# Tuning a minibinder against a tetratricopeptide repeat protein

The binder covered a largely helical surface on a tetratricopeptide (TPR) repeat protein from Nocardiopsis algeriensis, where hydrophobic side chains lay among charged and polar ones. The binder was a 63-residue miniprotein with two helices. All structures and outcomes here were computed rather than measured, with each effect judged by comparing how the predicted interfaces scored.

Target sequence: MAWTNLGTALQQLRRFDEAIDAHTRAQQTFHQVGDAHREAMAWLGLGLDHANAGAREEAVKALSQAVPLFEVSGDDHTAAAVRDLIAQIQGNPD

Starting binder sequence: MSKEEEYDALAEEAAELAEELEELKEEKEEADDEDKEEIEKAILKVIDEIFDTDLKMLKVIVS

At the start, the binder's second helix made most of the contacts. Its Leu44, Ile47 and Phe51 gathered around target Phe30, while Leu55, Met57, Leu58, Lys59 and Val62 covered a patch that included target Leu44, Leu48 and Leu85. Binder Asp48 formed a salt bridge with target Arg38, and binder Asp54 and Tyr7 hydrogen-bonded to target His23 and Asn52, respectively.

Each candidate was compared with the parent sequence, meaning the best design up to that point. All mutations were in the binder.

## 1. Ala11Gln

Ala11Gln left predicted binding essentially unchanged and was not kept. The alanine, on the first helix, had no stable contact, and the longer glutamine only grazed target Arg15, apparently too lightly to matter.

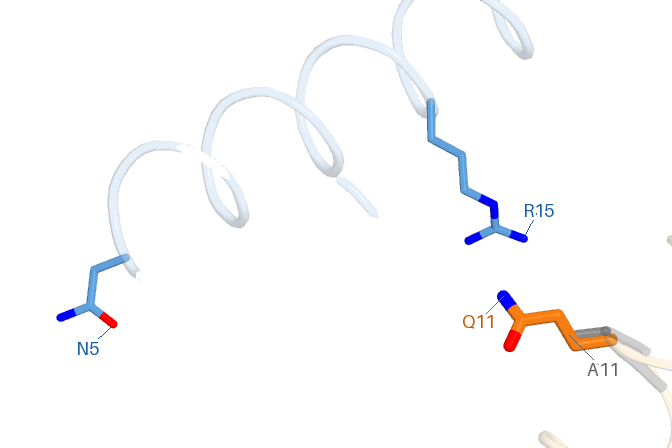
Ala11Gln is shown with target Asn5 and Arg15, with the old side chain in gray, the new one in orange and target residues in blue. Throughout, dashed lines are the polar contacts of just the one model drawn; the text counts only contacts that most of the models share.

## 2. Met57Ile

With Met57Ile, predicted binding was weaker. Both side chains rested against target Leu48, but the binder shifted, gaining some contacts while its Leu44 lost hold of target Phe30 and Arg38. Isoleucine branches close to the backbone and may have fitted less easily than flexible methionine in this setting.

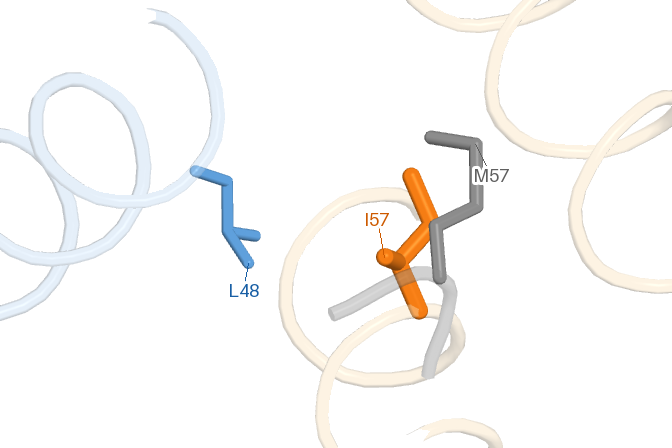
Met57Ile is shown beside target Leu48.

## 3. Val60Lys

The Val60Lys candidate was inferior by the score. Neither residue at this second-helix position made lasting contact with the target, so the contacts did not explain the loss.

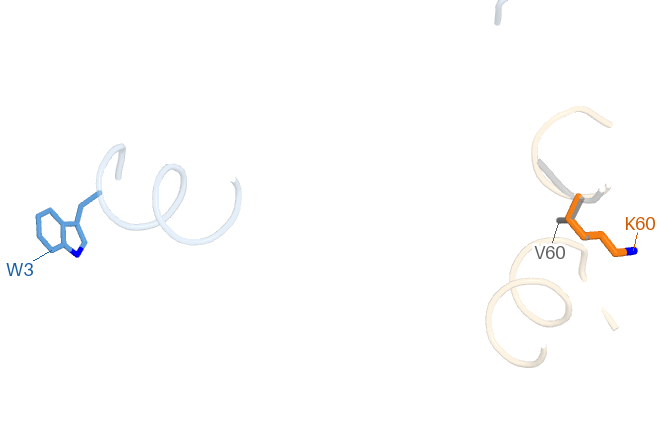
Val60Lys is shown with target Trp3.

## 4. Lys3His/Ala11Met/Leu44Phe

Lys3His/Ala11Met/Leu44Phe gave weaker predicted binding. Position 3 stayed out of contact, Met11 reached target Gln12, and Phe44 lay against target Phe30 and Arg38 as leucine had. The binder moved, perhaps to accommodate the larger ring, although no single mutation could be blamed.

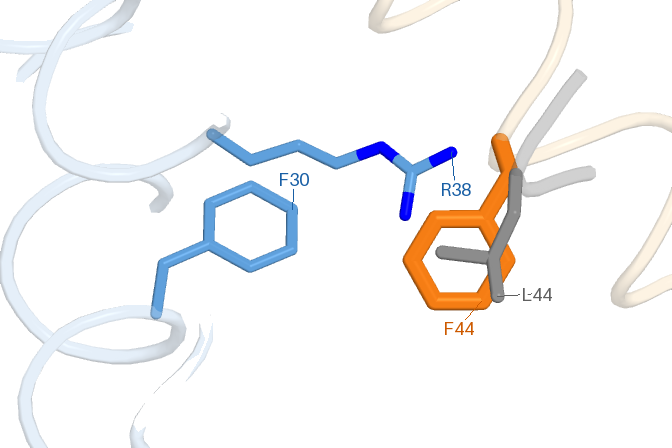
Leu44Phe is shown with target Phe30 and Arg38.

## 5. Asp48Asn/Phe51Leu/Met57Ile

Asp48Asn/Phe51Leu/Met57Ile scored about level with the parent sequence, which was retained. Neutral Asn48 replaced the salt bridge to target Arg38 with a hydrogen bond. Leu51 kept target Phe30, Met41 and Ala42 as neighbours but exchanged Arg38 for Ala26, and Ile57 stayed on target Leu48.

As the binder shifted, it lost some second-helix packing and gained a salt bridge from its Glu12 to target Arg15. Since Met57Ile alone had been unfavorable, the other mutations may have compensated for it.

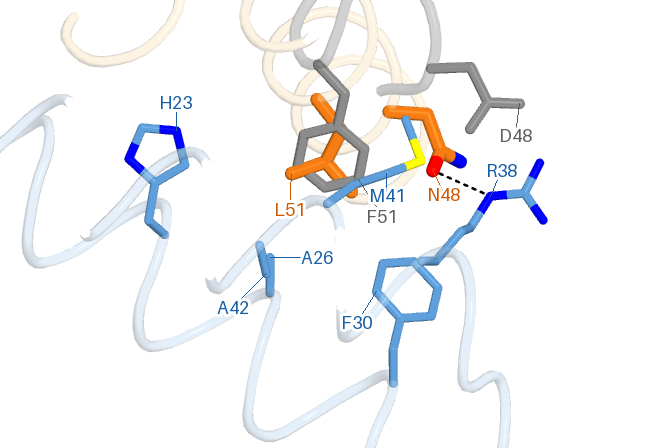
Phe51Leu and Asp48Asn are shown with target Ala26, Phe30, Arg38, Met41 and Ala42.

## 6. Glu12Asn/Phe51Tyr/Asp52Met

Predicted binding was far weaker for Glu12Asn/Phe51Tyr/Asp52Met. The binder could not be placed reliably, leaving its new contacts unknown. In the parent sequence, Glu12 had no regular partner and Asp52 only brushed target Met41, whereas Phe51 nestled among target Phe30, Arg38, Met41 and Ala42. That made position 51 the likeliest cause.

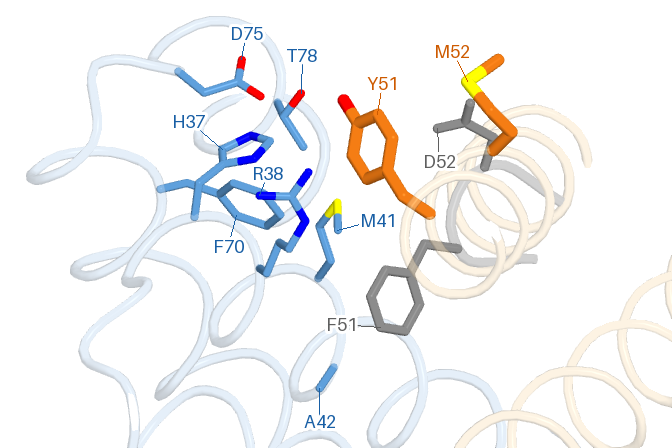
Phe51Tyr and Asp52Met are shown with target residues including Arg38, Met41 and Ala42.

## 7. Ile47Val/Leu58Ile/Ile61Arg

Ile47Val/Leu58Ile/Ile61Arg was markedly inferior by the score, and no dependable binding arrangement emerged. Previously, Ile47 had touched target Phe30, Leu58 had sat among target Leu44, Leu48, Leu63 and Leu85, and Ile61 had skimmed target Leu48 and Asn52. Shortening one hydrophobic side chain, reshaping another or adding a charge beside the leucine patch could each have disturbed the fit.

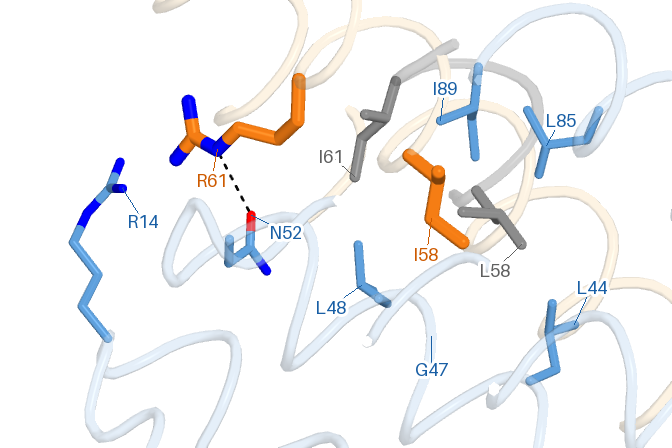
Leu58Ile and Ile61Arg are shown with target Leu44, Leu48, Asn52 and Leu85.

## 8. Phe51Tyr

On its own, Phe51Tyr made predicted binding much weaker. One added hydroxyl left the binder without a reliable placement, which was enough to account for candidate 6. The snug, largely nonpolar site around target Met41 and Ala42 probably could not accommodate a polar group at the tip of a rigid ring.

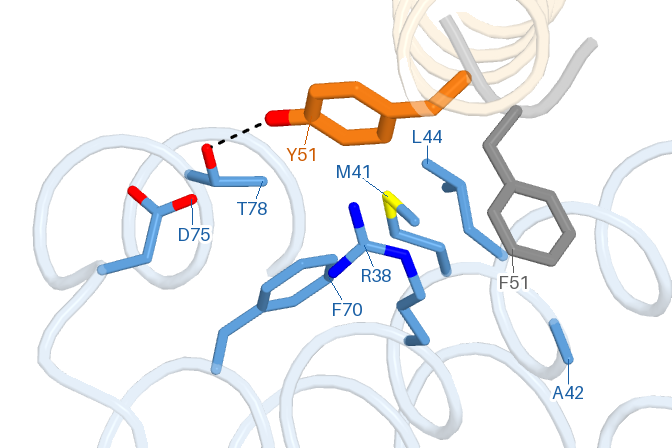
Phe51Tyr is shown with target residues including Arg38, Met41, Ala42 and Phe70.

## 9. Glu12Pro/Leu44Tyr/Ser63Thr

By the score, Glu12Pro/Leu44Tyr/Ser63Thr was far inferior to the parent sequence. The binder shifted, yet Tyr44 still met target Phe30 and Arg38, Thr63 still grazed target Gln88, and position 12 remained free. These contacts explained little. Proline may have disrupted the first helix, or tyrosine may have been too bulky at position 44.

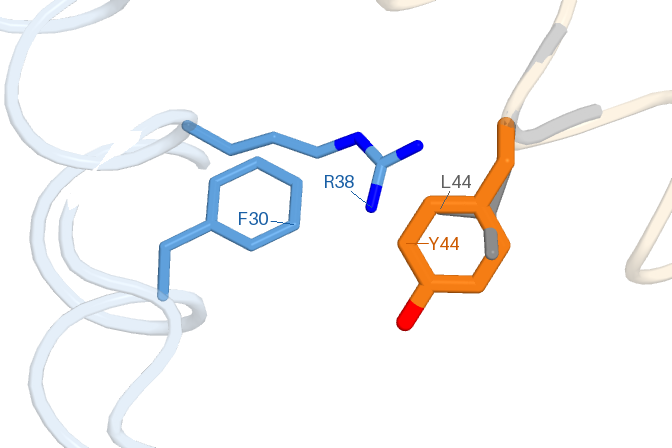
Leu44Tyr is shown with target Phe30 and Arg38.

## 10. Tyr7Lys/Lys59Tyr/Ser63Val

Tyr7Lys/Lys59Tyr/Ser63Val weakened predicted binding sharply. Lys7 lost the tyrosine's hydrogen bond to target Asn52. Tyr59 kept contact with target Leu85 and added Ala81, while Val63 remained at the edge of target Gln88. In the altered arrangement, binder Leu44, Ile47 and Phe51 all left target Phe30, so the losses plausibly outweighed the small local gain.

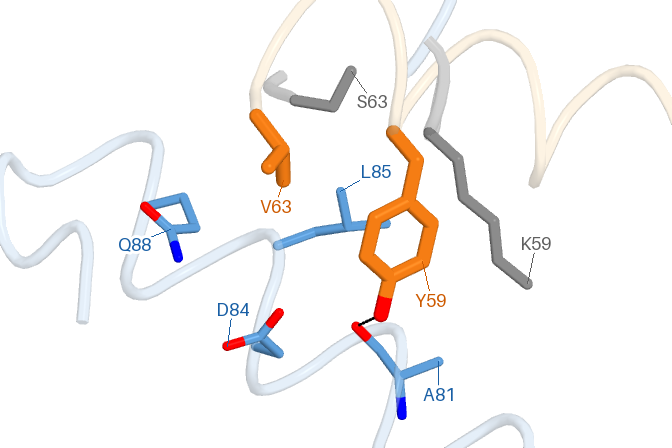
Lys59Tyr and Ser63Val are shown with target Ala81, Asp84, Leu85 and Gln88.

## 11. Leu44Arg

The single mutation Leu44Arg produced far weaker predicted binding, with no trustworthy placement of the binder. Leucine had lain against target Phe30 and Arg38. Arginine probably spoiled that hydrophobic packing while bringing one positive charge close to another.

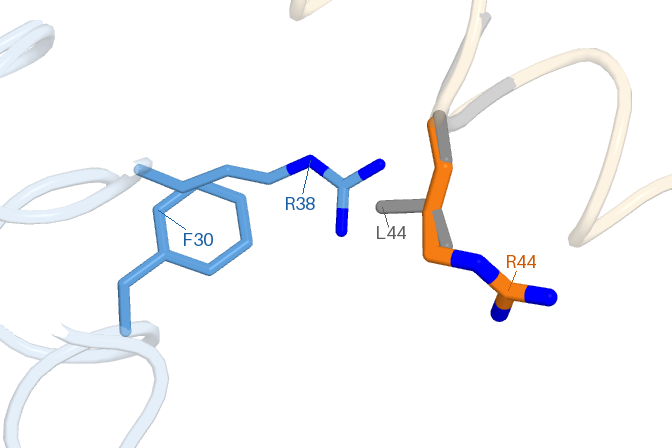
Leu44Arg, overlaid on the parent sequence's pose, is shown with target Phe30 and Arg38.

## 12. Phe51Arg

Phe51Arg made little difference to the score and was not adopted. Arginine kept contact with target Met41, formed a salt bridge with target Asp75, and both leaned on and hydrogen-bonded to target Thr78. Meanwhile the binder moved, and its Leu44 and Ile47 lost target Phe30. Unlike tyrosine, the flexible, charged arginine apparently found polar partners that repaid the lost packing.

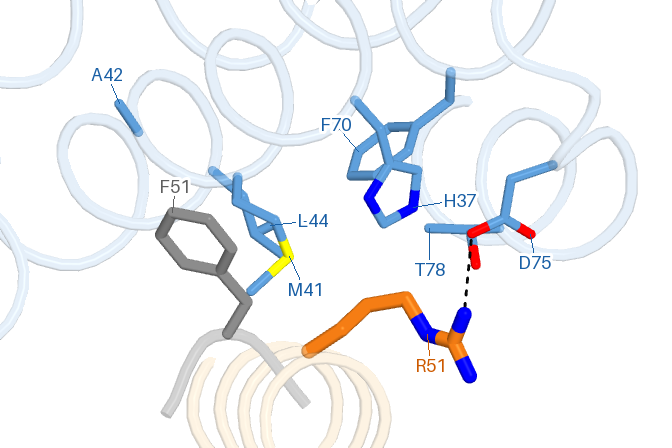
Phe51Arg is shown with target residues including Met41, Asp75 and Thr78.

## 13. Glu16Asp/Leu55Lys/Ile61Leu

With Glu16Asp/Leu55Lys/Ile61Leu, predicted binding was stronger, and this candidate became the parent sequence. Asp16 formed a salt bridge with target Arg15, where glutamate had lacked a partner. Lys55 left target Leu44 to pair with target Asp75 and lie along Thr78. Leu61 exchanged glancing contacts for packing against target Leu85 and a backbone hydrogen bond to target Gln88.

The binder also shifted. Its Glu19 paired with target Arg15 but approached the like-charged target Glu18, and its Leu58 and Val62 gave up some packing. Better charge pairing may have helped, but the mutations' separate effects were unresolved.

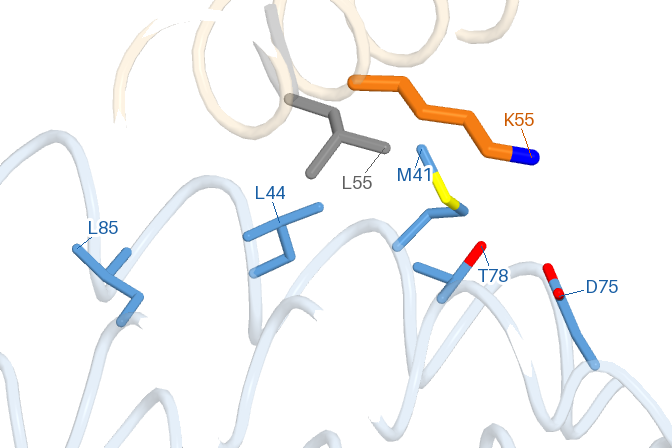
Leu55Lys is shown with target Met41, Leu44, Asp75, Thr78 and Leu85.

## 14. Leu21Ile/Asp48Asn/Lys55Gly

Leu21Ile/Asp48Asn/Lys55Gly roughly tied with the new parent sequence and was not carried forward. Position 21 still only brushed target Ala22, Asn48 again hydrogen-bonded to target Arg38 in place of a salt bridge, and Gly55 lost target Asp75 and Thr78. The tie suggested that neither salt bridge was essential, although new packing between binder Ala18 and target Ala19 may have hidden a cost.

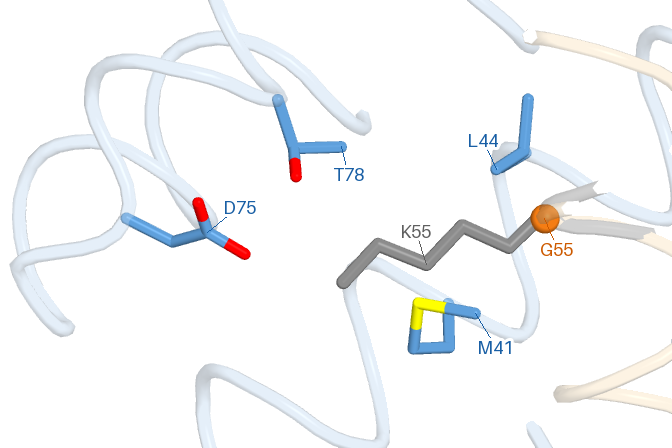
Lys55Gly is shown with target Met41, Leu44, Asp75 and Thr78.

## 15. Ala11Lys

Ala11Lys was superior by the score and joined the parent sequence. Alanine had scarcely reached target Asn52, whereas lysine lay against it. This came despite the loss of binder Glu19's salt bridge and some packing by binder Asp54 and Met57. Lysine's reach probably helped, but length alone seemed insufficient, since glutamine had brought no benefit in the earlier background and had not met target Asn52.

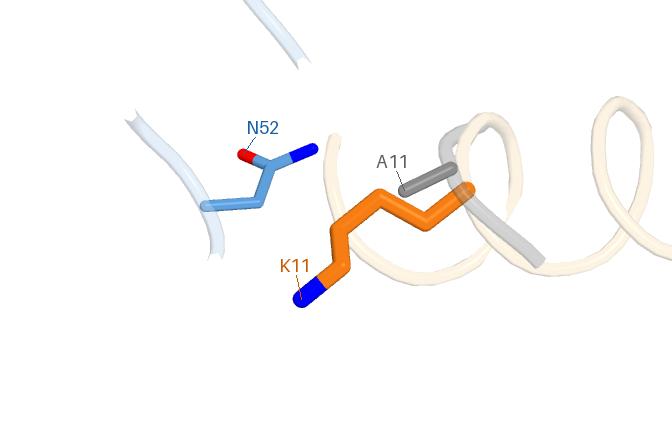
Ala11Lys is shown beside target Asn52.

## 16. Glu49Lys

Predicted binding held steady with Glu49Lys, which was not kept. Neither side chain at this second-helix position engaged the target, consistent with a tolerated charge reversal. Binder Met57 regained its packing against target Leu48 without evident benefit.

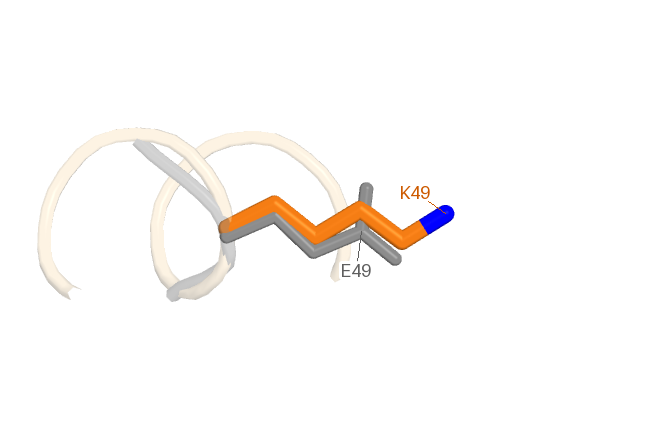
Glu49Lys is shown with no target residue near enough to draw.

## 17. Glu13Arg/Lys28Ala/Met57Gln

Glu13Arg/Lys28Ala/Met57Gln led to weaker predicted binding. Positions 13 and 28 on the first helix had no persistent contacts before or after. Gln57 settled against target Leu48, which methionine had only grazed in this parent sequence. A polar amide may have suited that hydrophobic neighbour poorly, though the other mutations could have acted indirectly.

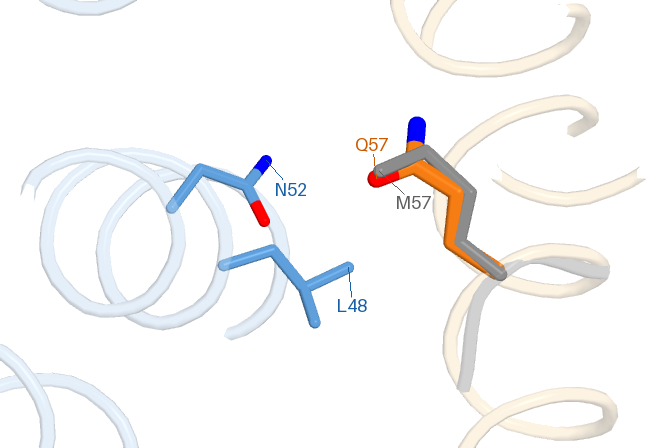
Met57Gln is shown with target Leu48 and Asn52.

## The final design and what the target wants

The best design was candidate 15, carrying Ala11Lys/Glu16Asp/Leu55Lys/Ile61Leu. Its predicted binding was far stronger than that of the starting design, and its interface was modelled with confidence.

Final binder sequence: MSKEEEYDALKEEAADLAEELEELKEEKEEADDEDKEEIEKAILKVIDEIFDTDKKMLKVLVS

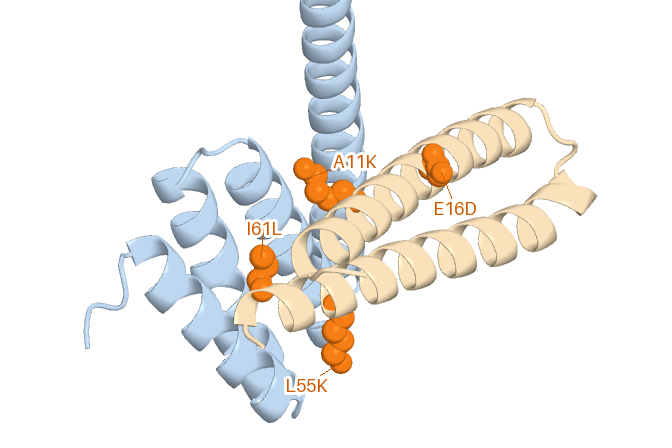
The whole final complex is shown with the target in pale blue, the binder in pale orange and the side chains that differ from the start as orange spheres.

The predictions favored a hydrophobic face on the binder's second helix. Binder Leu44, Ile47 and Phe51 covered the region around target Phe30, while the aliphatic Leu58, Leu61 and Val62 surrounded target Leu85. Between these clusters, binder Asp54 hydrogen-bonded to target His23.

Around that core, the favored design placed Tyr7 and Lys11 against target Asn52, with Lys11 the only gain traced to a single mutation. It also paired binder Glu12, Asp48 and Lys55 with target Arg15, Arg38 and Asp75, respectively, although the charges at 48 and 55 appeared replaceable.

The predictions most clearly disfavored tyrosine at binder position 51 and arginine at 44, followed by isoleucine at 57 and lysine at 60. Aromatic residues at 44, proline at 12, arginine at 61 and loss of Tyr7 also warranted caution, though each was seen only alongside other mutations.